Mutations in a nanobody against a Zn-ribbon OB-fold protein

The target was a Zn-ribbon domain-containing OB-fold protein from Chloroflexota.

Target sequence: MADEYPYLLPQPDALTQGYWDALKEHRLVLQRCRSCQTFQHPPDRTCRFCPDEDMTWEEVSGKGTLYTYVIVTQGILGPWRGHDPYNVIQVLPNEVDPASVSVHNNATYNVVYGNAVEVDNDDLEVGMAMEAVFDDVTDDVTILRWKPVS

Starting nanobody, numbered sequentially along the chain: QVQLQESGGGLVQAGGSLRLSCTVSGRTAGYNLDGWFRQAAGKGREFVAAMLVGFGRTYHTDSVKGRFTISKDSAKNTMYLQMNSLKPEDTAVYYCAHLNGAIIDLYDLDKYNWGQGTQVTVSS

Structure prediction before any mutation:
Amino acid sequence: MADEYPYLLPQPDALTQGYWDALKEHRLVLQRCRSCQTFQHPPDRTCRFCPDEDMTWEEVSGKGTLYTYVIVTQGILGPWRGHDPYNVIQVLPNEVDPASVSVHNNATYNVVYGNAVEVDNDDLEVGMAMEAVFDDVTDDVTILRWKPVS
Amino acid sequence: QVQLQESGGGLVQAGGSLRLSCTVSGRTAGYNLDGWFRQAAGKGREFVAAMLVGFGRTYHTDSVKGRFTISKDSAKNTMYLQMNSLKPEDTAVYYCAHLNGAIIDLYDLDKYNWGQGTQVTVSS
Repeated sequence: MADEYPYLLPQPDALTQGYWDALKEHRLVLQRCRSCQTFQHPPDRTCRFCPDEDMTWEEVSGKGTLYTYVIVTQGILGPWRGHDPYNVIQVLPNEVDPASVSVHNNATYNVVYGNAVEVDNDDLEVGMAMEAVFDDVTDDVTILRWKPVS
Repeated sequence: QVQLQESGGGLVQAGGSLRLSCTVSGRTAGYNLDGWFRQAAGKGREFVAAMLVGFGRTYHTDSVKGRFTISKDSAKNTMYLQMNSLKPEDTAVYYCAHLNGAIIDLYDLDKYNWGQGTQVTVSS
């Protein structure tokens, strides 16, 4: 469950299915409003930036910058719990206007969540260049992760 | 400086519900965890639930999963703990807690800023 699995789990529905389908093809897509041309994530039925409802899926490069991160650890004071520290990150895709990033109800919009791989947690720095890694965790589920660009 | 104010505690019969509130002021941007801990008489302070601010992610201790829900109203700068199906063993002083920093350890109690606590008593 969420406490046992440290990464964001996919919860596909009709609204988000295009995103998850593209991940299975190792493609990153974001919604884009046809009227105002603003990218948005997570998907919604309508545009957050204009009154239009004409949203489409557009493939993006899979490159971005580390927007923020946290390192989550768990102590071992109670019953035994042997866990390594893990990161949770947010990446600003290169195609997304930084001015479109907003925080609402404890969530940050227009950043893409994931985990940093191929990098030590101590080496993470806000602003570092990142690229998508498509992790096929089952036959049916691909999870998005990110690694530094060398 | 982070300041925390709890409210909503009280006496309730087993099977009942309570909603605790915590107003958090003075928080810095980014790396924040807001949460709830509790302390029963003669026991240590234990983790109940937490929210990773800005990431939309929550954690609950096993004994409260499915019964307690942590949430937040950012417009009111208020965190909530909805407690349903209360049991006598939930009786404790409940503390609102805040941790600032990119490294988050749910069990390192010395790193938290604490509220004053609010008593929850569940009678059988």

All structures and outcomes described here are computed predictions, and none has been checked by experiment.

The first round combined G56N and R57Y in the nanobody's CDR2 loop. G56 had shared a backbone hydrogen bond with target N106, while R57 had only grazed target A2, Y5 and P6. The variant was a poorer predicted binder than the starting design. It could not be placed reliably on the target, so its contacts offered no explanation and neither mutation could be singled out.

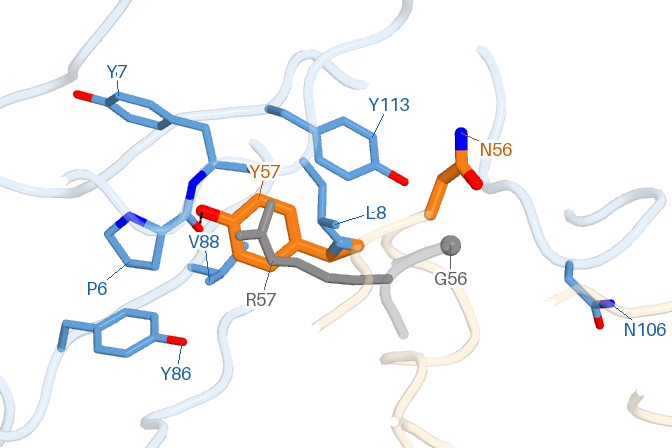
G56N and R57Y near target P6, V88 and N106, with old side chains in gray, new ones in orange and target residues in blue. Here and below, any dashes link polar atoms that lie close in one sampled model; the text follows the consensus of the predictions, so the two can differ.

Round two made G54D and F55W in the same loop. The backbone of G54 had hydrogen-bonded to target Q90, N106, T108 and Y113, and F55 had packed against target T68, Y69, V70, V88, I89, Q90 and Y113. The result was a far poorer predicted binder, with no dependable pose. An added carboxylate or a larger ring could each plausibly have overfilled such a closely surrounded site.

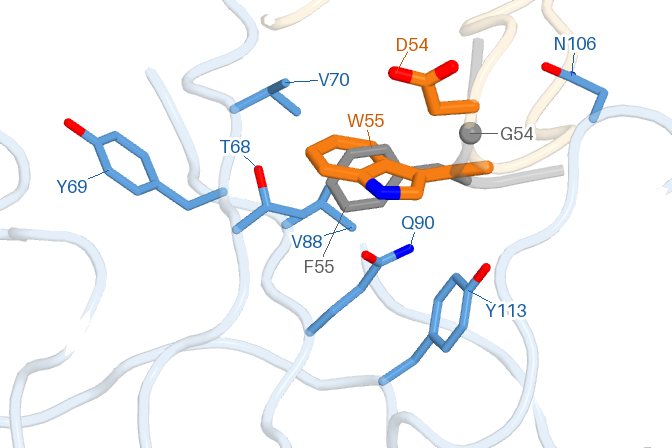
G54D and F55W laid onto the earlier design's pose, with target V70, V88, Q90, N106 and Y113.

Round three paired Y31L in CDR1, where tyrosine had rested on target Y69, with G54R at the hydrogen-bonded glycine of CDR2. This too was a poorer predicted binder, and its placement was uncertain. Arginine may have denied the loop the close approach that glycine allowed, although the leucine's share could not be separated.

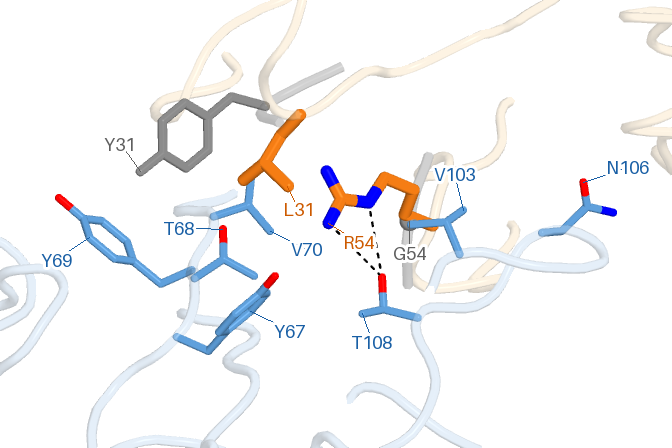
Y31L and G54R with target Y69, V70, N106 and T108.

In round four, Y31V alone replaced the CDR1 tyrosine that lay against target Y69. The variant was a better predicted binder and became the running best. V31 packed on target V70 instead, suggesting that a compact, branched hydrocarbon suited this strand better than a long aromatic side chain.

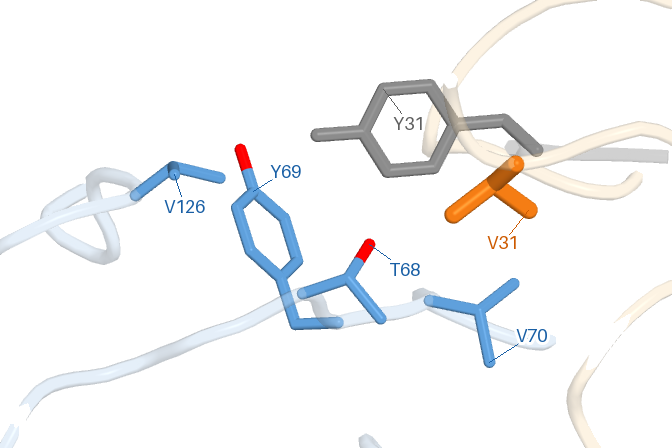
Y31V beside target T68, Y69 and V70.

Round five made Y59F, removing the hydroxyl from a CDR2 residue in faint contact with target V72 and Y86. It was about as good a predicted binder as the running best and was not kept. F59 still brushed target Y86, and the hydroxyl appeared to contribute little.

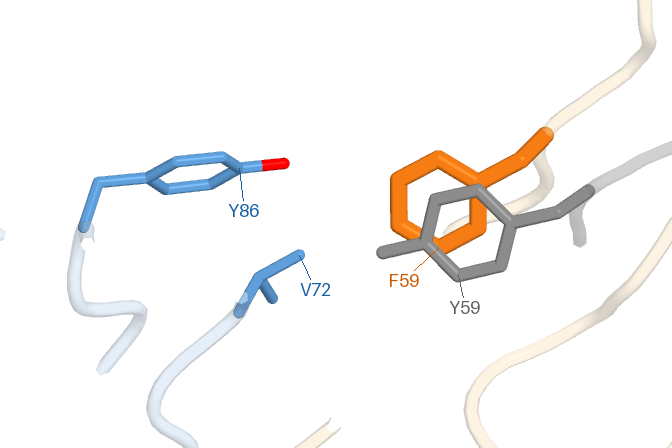
Y59F with target V72 and Y86.

Round six joined F55S to D105L. F55 had been nestled among target V70, V88, Y113 and their neighbors, whereas D105, in CDR3, had only skimmed target T73. The pair made a far poorer predicted binder for which no credible pose emerged. Serine could hardly have filled the space left by a phenyl ring, which seemed the likelier cause, though D105L was not tried alone.

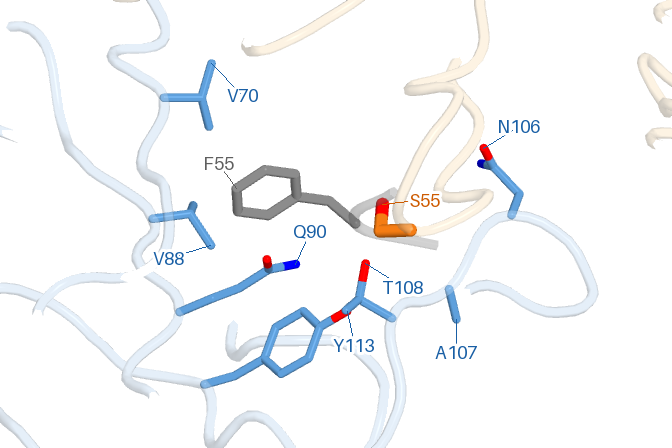
F55S laid onto the earlier design's pose, with target V70, V88, Q90 and Y113.

Round seven tried R57V. In the running best, this CDR2 arginine packed on target V88 and hydrogen-bonded to the backbone of target E4. The variant was neither a better nor a poorer predicted binder, and arginine stayed. V57 made only glancing contact with target P6 and N106, so the arginine's interactions were apparently dispensable.

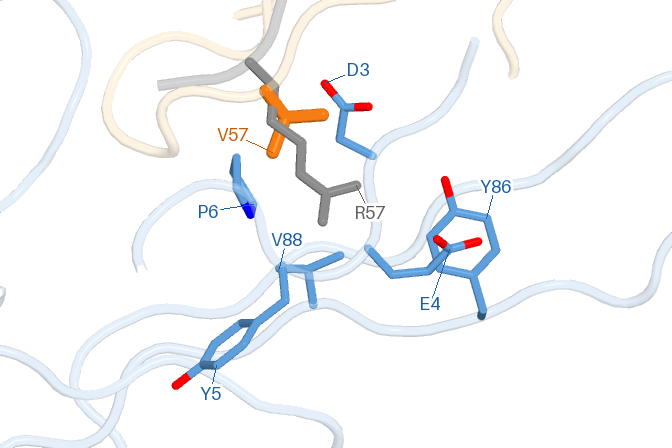
R57V near target E4, P6 and V88.

Round eight enlarged two CDR3 residues with A102V and L106F. A102 had packed on target Y69 and shared a backbone hydrogen bond with target I71, while L106 had scarcely reached target L77. A better predicted binder resulted, and both mutations entered the running best. V102 kept the alanine's contacts, and F106 lay against target G75 and I76 with a backbone hydrogen bond to target Q74. The nanobody's framework residue F47 also met target I76, and its I104 packed on target V72, although its F55 lost touch with target I89. Fuller nonpolar coverage of the target loop around I76 may explain the gain, but neither mutation was isolated.

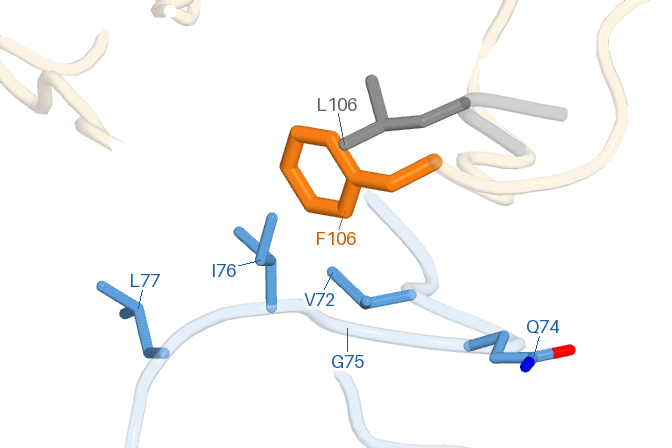
L106F with target Q74, G75, I76 and L77.

Round nine brought V53L and F55Y into CDR2. V53 had been in slight contact with target N106, and F55 had occupied the pocket lined by target V70, V88, Q90 and Y113. This was a far poorer predicted binder, lacking a trustworthy pose. A hydroxyl is costly to bury without a partner, so the tyrosine may have fitted badly, though the longer leucine could also have disturbed the loop.

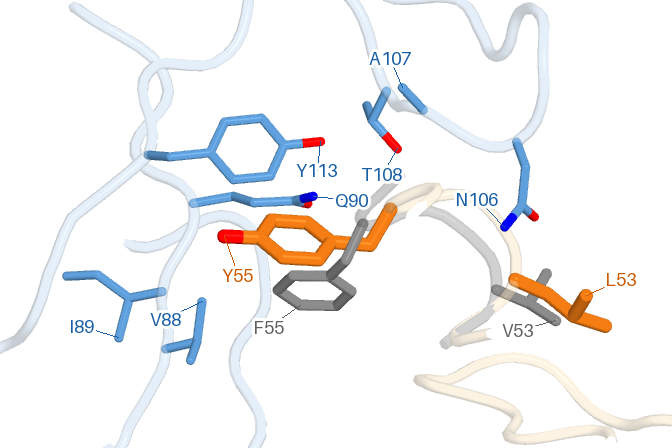
V53L and F55Y laid onto the earlier design's pose, with target V88, Q90, N106 and Y113.

Round ten combined F55Y, at the same pocket, with I104L in CDR3. I104 had packed on target V72 and formed backbone hydrogen bonds with target I71 and T73. The variant was a poorer predicted binder than the running best. Its pose shifted, and Y55 lay against target Y7, V88 and Y113, having left target T68, Y69, V70 and Q90. L104 retained backbone bonds to target I71 and T73 and packed on target V70, while the nanobody's M51 and L52 both lost their hold on target N106. The displacement suggested that tyrosine could not sit where phenylalanine had, although I104L may have contributed.

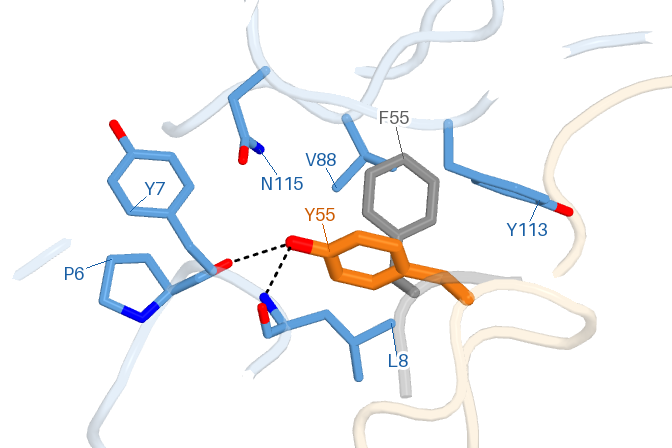
F55Y with target Y7, V88 and Y113, the old binder laid onto the new pose.

In round eleven, G56Y put a large ring on the CDR2 glycine whose backbone bonded to target N106. It gave a poorer predicted binder. Y56 preserved that bond and added packing on target A107, but the nanobody's L52 lost its backbone hydrogen bond to target N106. Glycine tolerates backbone angles that strain other residues, and such strain may have outweighed the added contact.

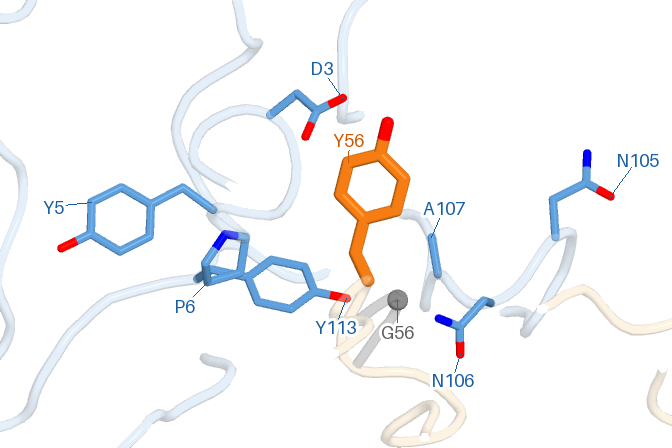
G56Y beside target N105, N106 and A107.

Round twelve made F55L alone, exchanging the ring held among target T68, Y69, V70, V88, Q90 and Y113 for a smaller aliphatic group. The leucine variant was a far poorer predicted binder. In a shifted pose, L55 still packed on target V70, Q90 and Y113, but no longer on T68, Y69 or V88, and its backbone bond to target N106 was gone. The nanobody's G54 also lost bonds to target Q90 and T108. Hydrophobicity alone was apparently insufficient: the broad, flat ring probably both filled the pocket and held the neighboring backbone in register.

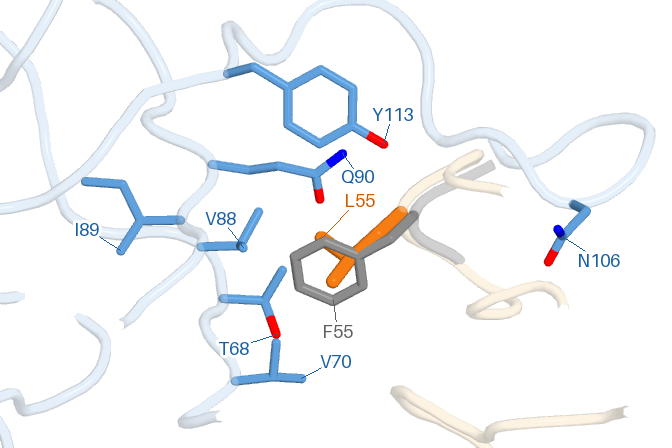
F55L among target T68, V70, V88, Q90 and Y113.

Round thirteen introduced M51L and R57L in CDR2. M51 had packed on target N106, and R57 by then lay only loosely against target V88 and N106. Together they made a better predicted binder, which became the running best. L51 still packed on target N106, and L57 just reached target V88. The nanobody's framework now engaged target N106 too, through packing by K72 and a hydrogen bond from S74, while its L52 and G54 gave up some backbone hydrogen bonds. A better seating of that target asparagine may have been responsible, but the credit could not be divided between the mutations.

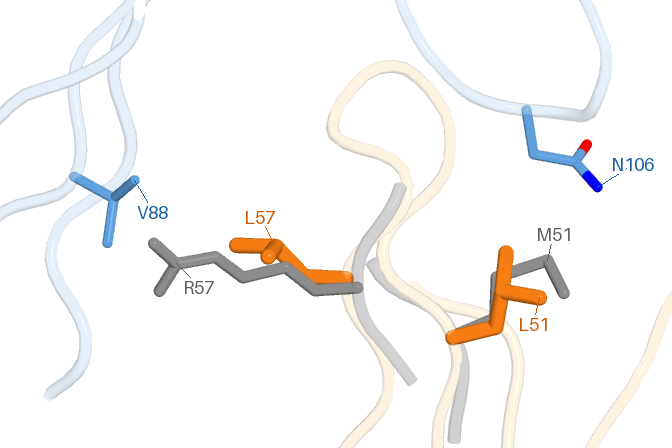
M51L and R57L with target V88 and N106.

Round fourteen made I103L at a CDR3 residue that packed on target I71. The variant was an equivalent predicted binder and was not adopted. L103 made the same contact, suggesting that either branching pattern supplied enough nonpolar surface.

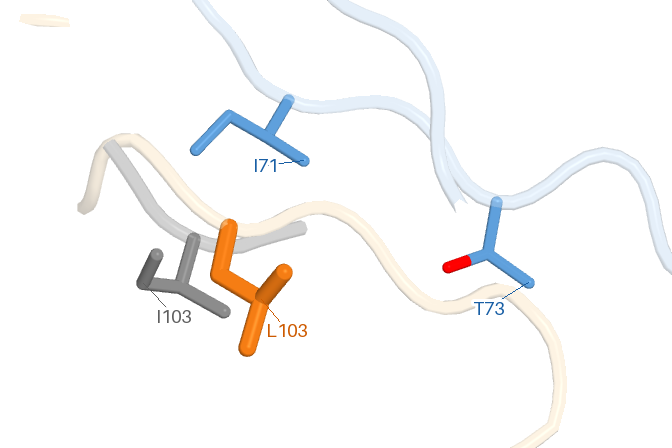
I103L with target I71 and T73.

In round fifteen, L57D placed a negative charge at the CDR2 position that lightly touched target V88. This was a far poorer predicted binder. D57 itself only brushed target V88 and N106. The nanobody's L51, K72 and S74 all lost contact with target N106, although its L52 and G54 regained backbone bonds to it. Since arginine, valine and leucine had been tolerated here, the short carboxylate was perhaps hard to keep hydrated beside target V88, or was repelled by the target's acidic N-terminus.

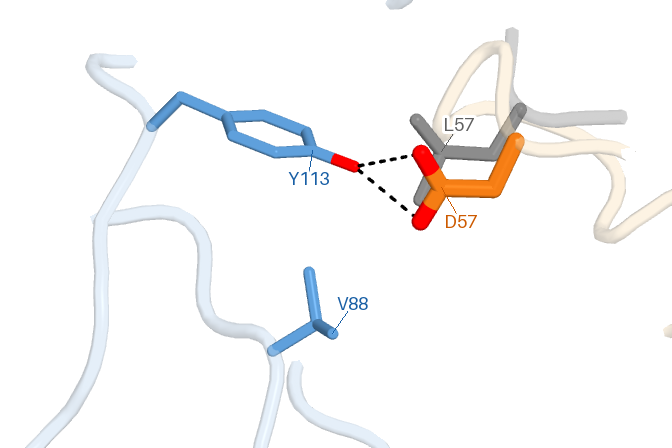
L57D near target V88 and Y113.

Round sixteen tried G56L at the CDR2 glycine bonded to the backbone of target N106. The outcome was a poorer predicted binder. Like tyrosine before it, leucine kept the bond and packed on target A107, so the contacts did not explain the decline. The similar result with such different side chains pointed to a backbone preference for glycine.

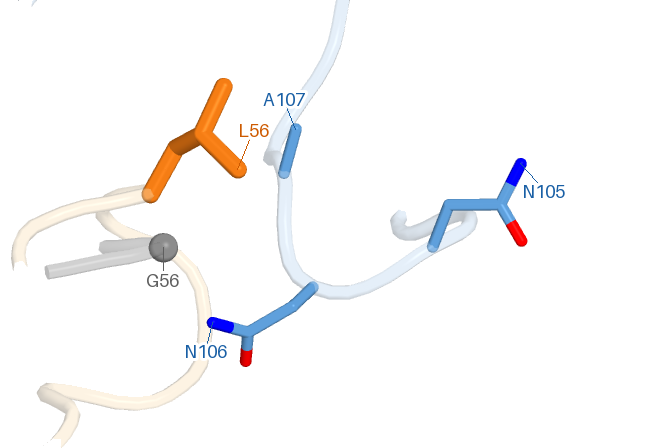
G56L beside target N105, N106 and A107.

Round seventeen combined F55Y and L57R in CDR2. F55 had filled its pocket between target V70, V88, Q90 and Y113, with L57 at the fringe of target V88. The variant was a far poorer predicted binder. The pose moved, leaving Y55 on target V88 and Y113 with a hydrogen bond to target N115, and R57 barely in reach of target Y7 and Y86. The nanobody's L51 and S74 let go of target N106. Arginine had been acceptable earlier, so the likelier cause was the tyrosine, which seemed to find a polar partner only by leaving much of the pocket.

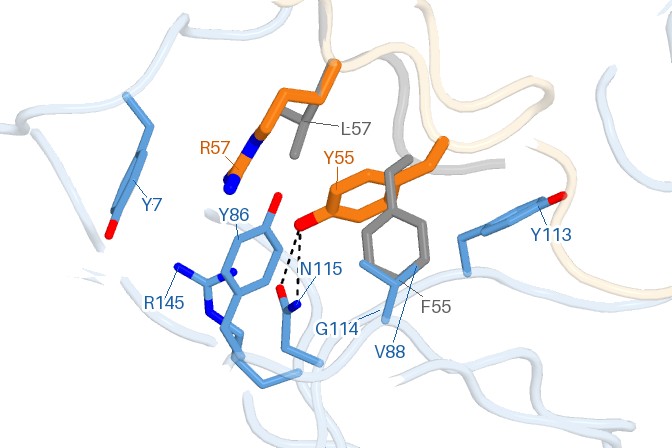
F55Y and L57R with target Y7, V88, Y113 and N115, the old binder laid onto the new pose.

The best design overall was that of round thirteen, carrying Y31V, M51L, R57L, A102V and L106F. It was a far better predicted binder than the starting nanobody, and its interface was modelled with moderate confidence.

Final sequence: QVQLQESGGGLVQAGGSLRLSCTVSGRTAGVNLDGWFRQAAGKGREFVAALLVGFGLTYHTDSVKGRFTISKDSAKNTMYLQMNSLKPEDTAVYYCAHLNGVIIDFYDLDKYNWGQGTQVTVSS

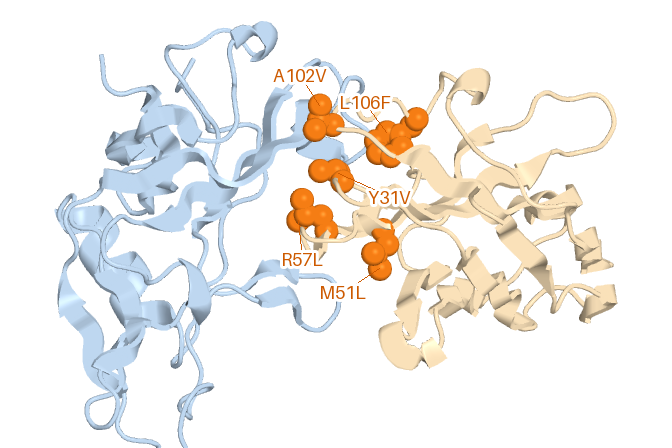
The final complex, with the target in pale blue, the nanobody in pale orange and the side chains that differ from the start as orange spheres.

Against this target, the predictions favor a CDR2 built on G54, F55 and G56. The phenyl ring fills the pocket around target V70, V88, Q90 and Y113, while the flanking glycines bring the backbone up to target N106 and T108. Leucine at nanobody position 55 was strongly disfavored, and every variant with serine, tyrosine or tryptophan there was a poorer predicted binder, though each carried a second mutation. Side chains at position 56 are best avoided, as they probably are at 54, where changes were only tried in pairs.

The predictions also favor a CDR3 whose backbone at 102 and 104 pairs with target I71 and T73, with nonpolar side chains along that stretch. Isoleucine or leucine serves at nanobody position 103, and V102 with F106 was favored as a pair, the ring covering target I76. Elsewhere on the nanobody, they favor a compact valine at 31 against target V70, and leucines at 51 and 57 together, with framework K72 and S74 meeting target N106. Position 59 accepts tyrosine or phenylalanine, and position 57 tolerates several side chains, but aspartate there should be avoided.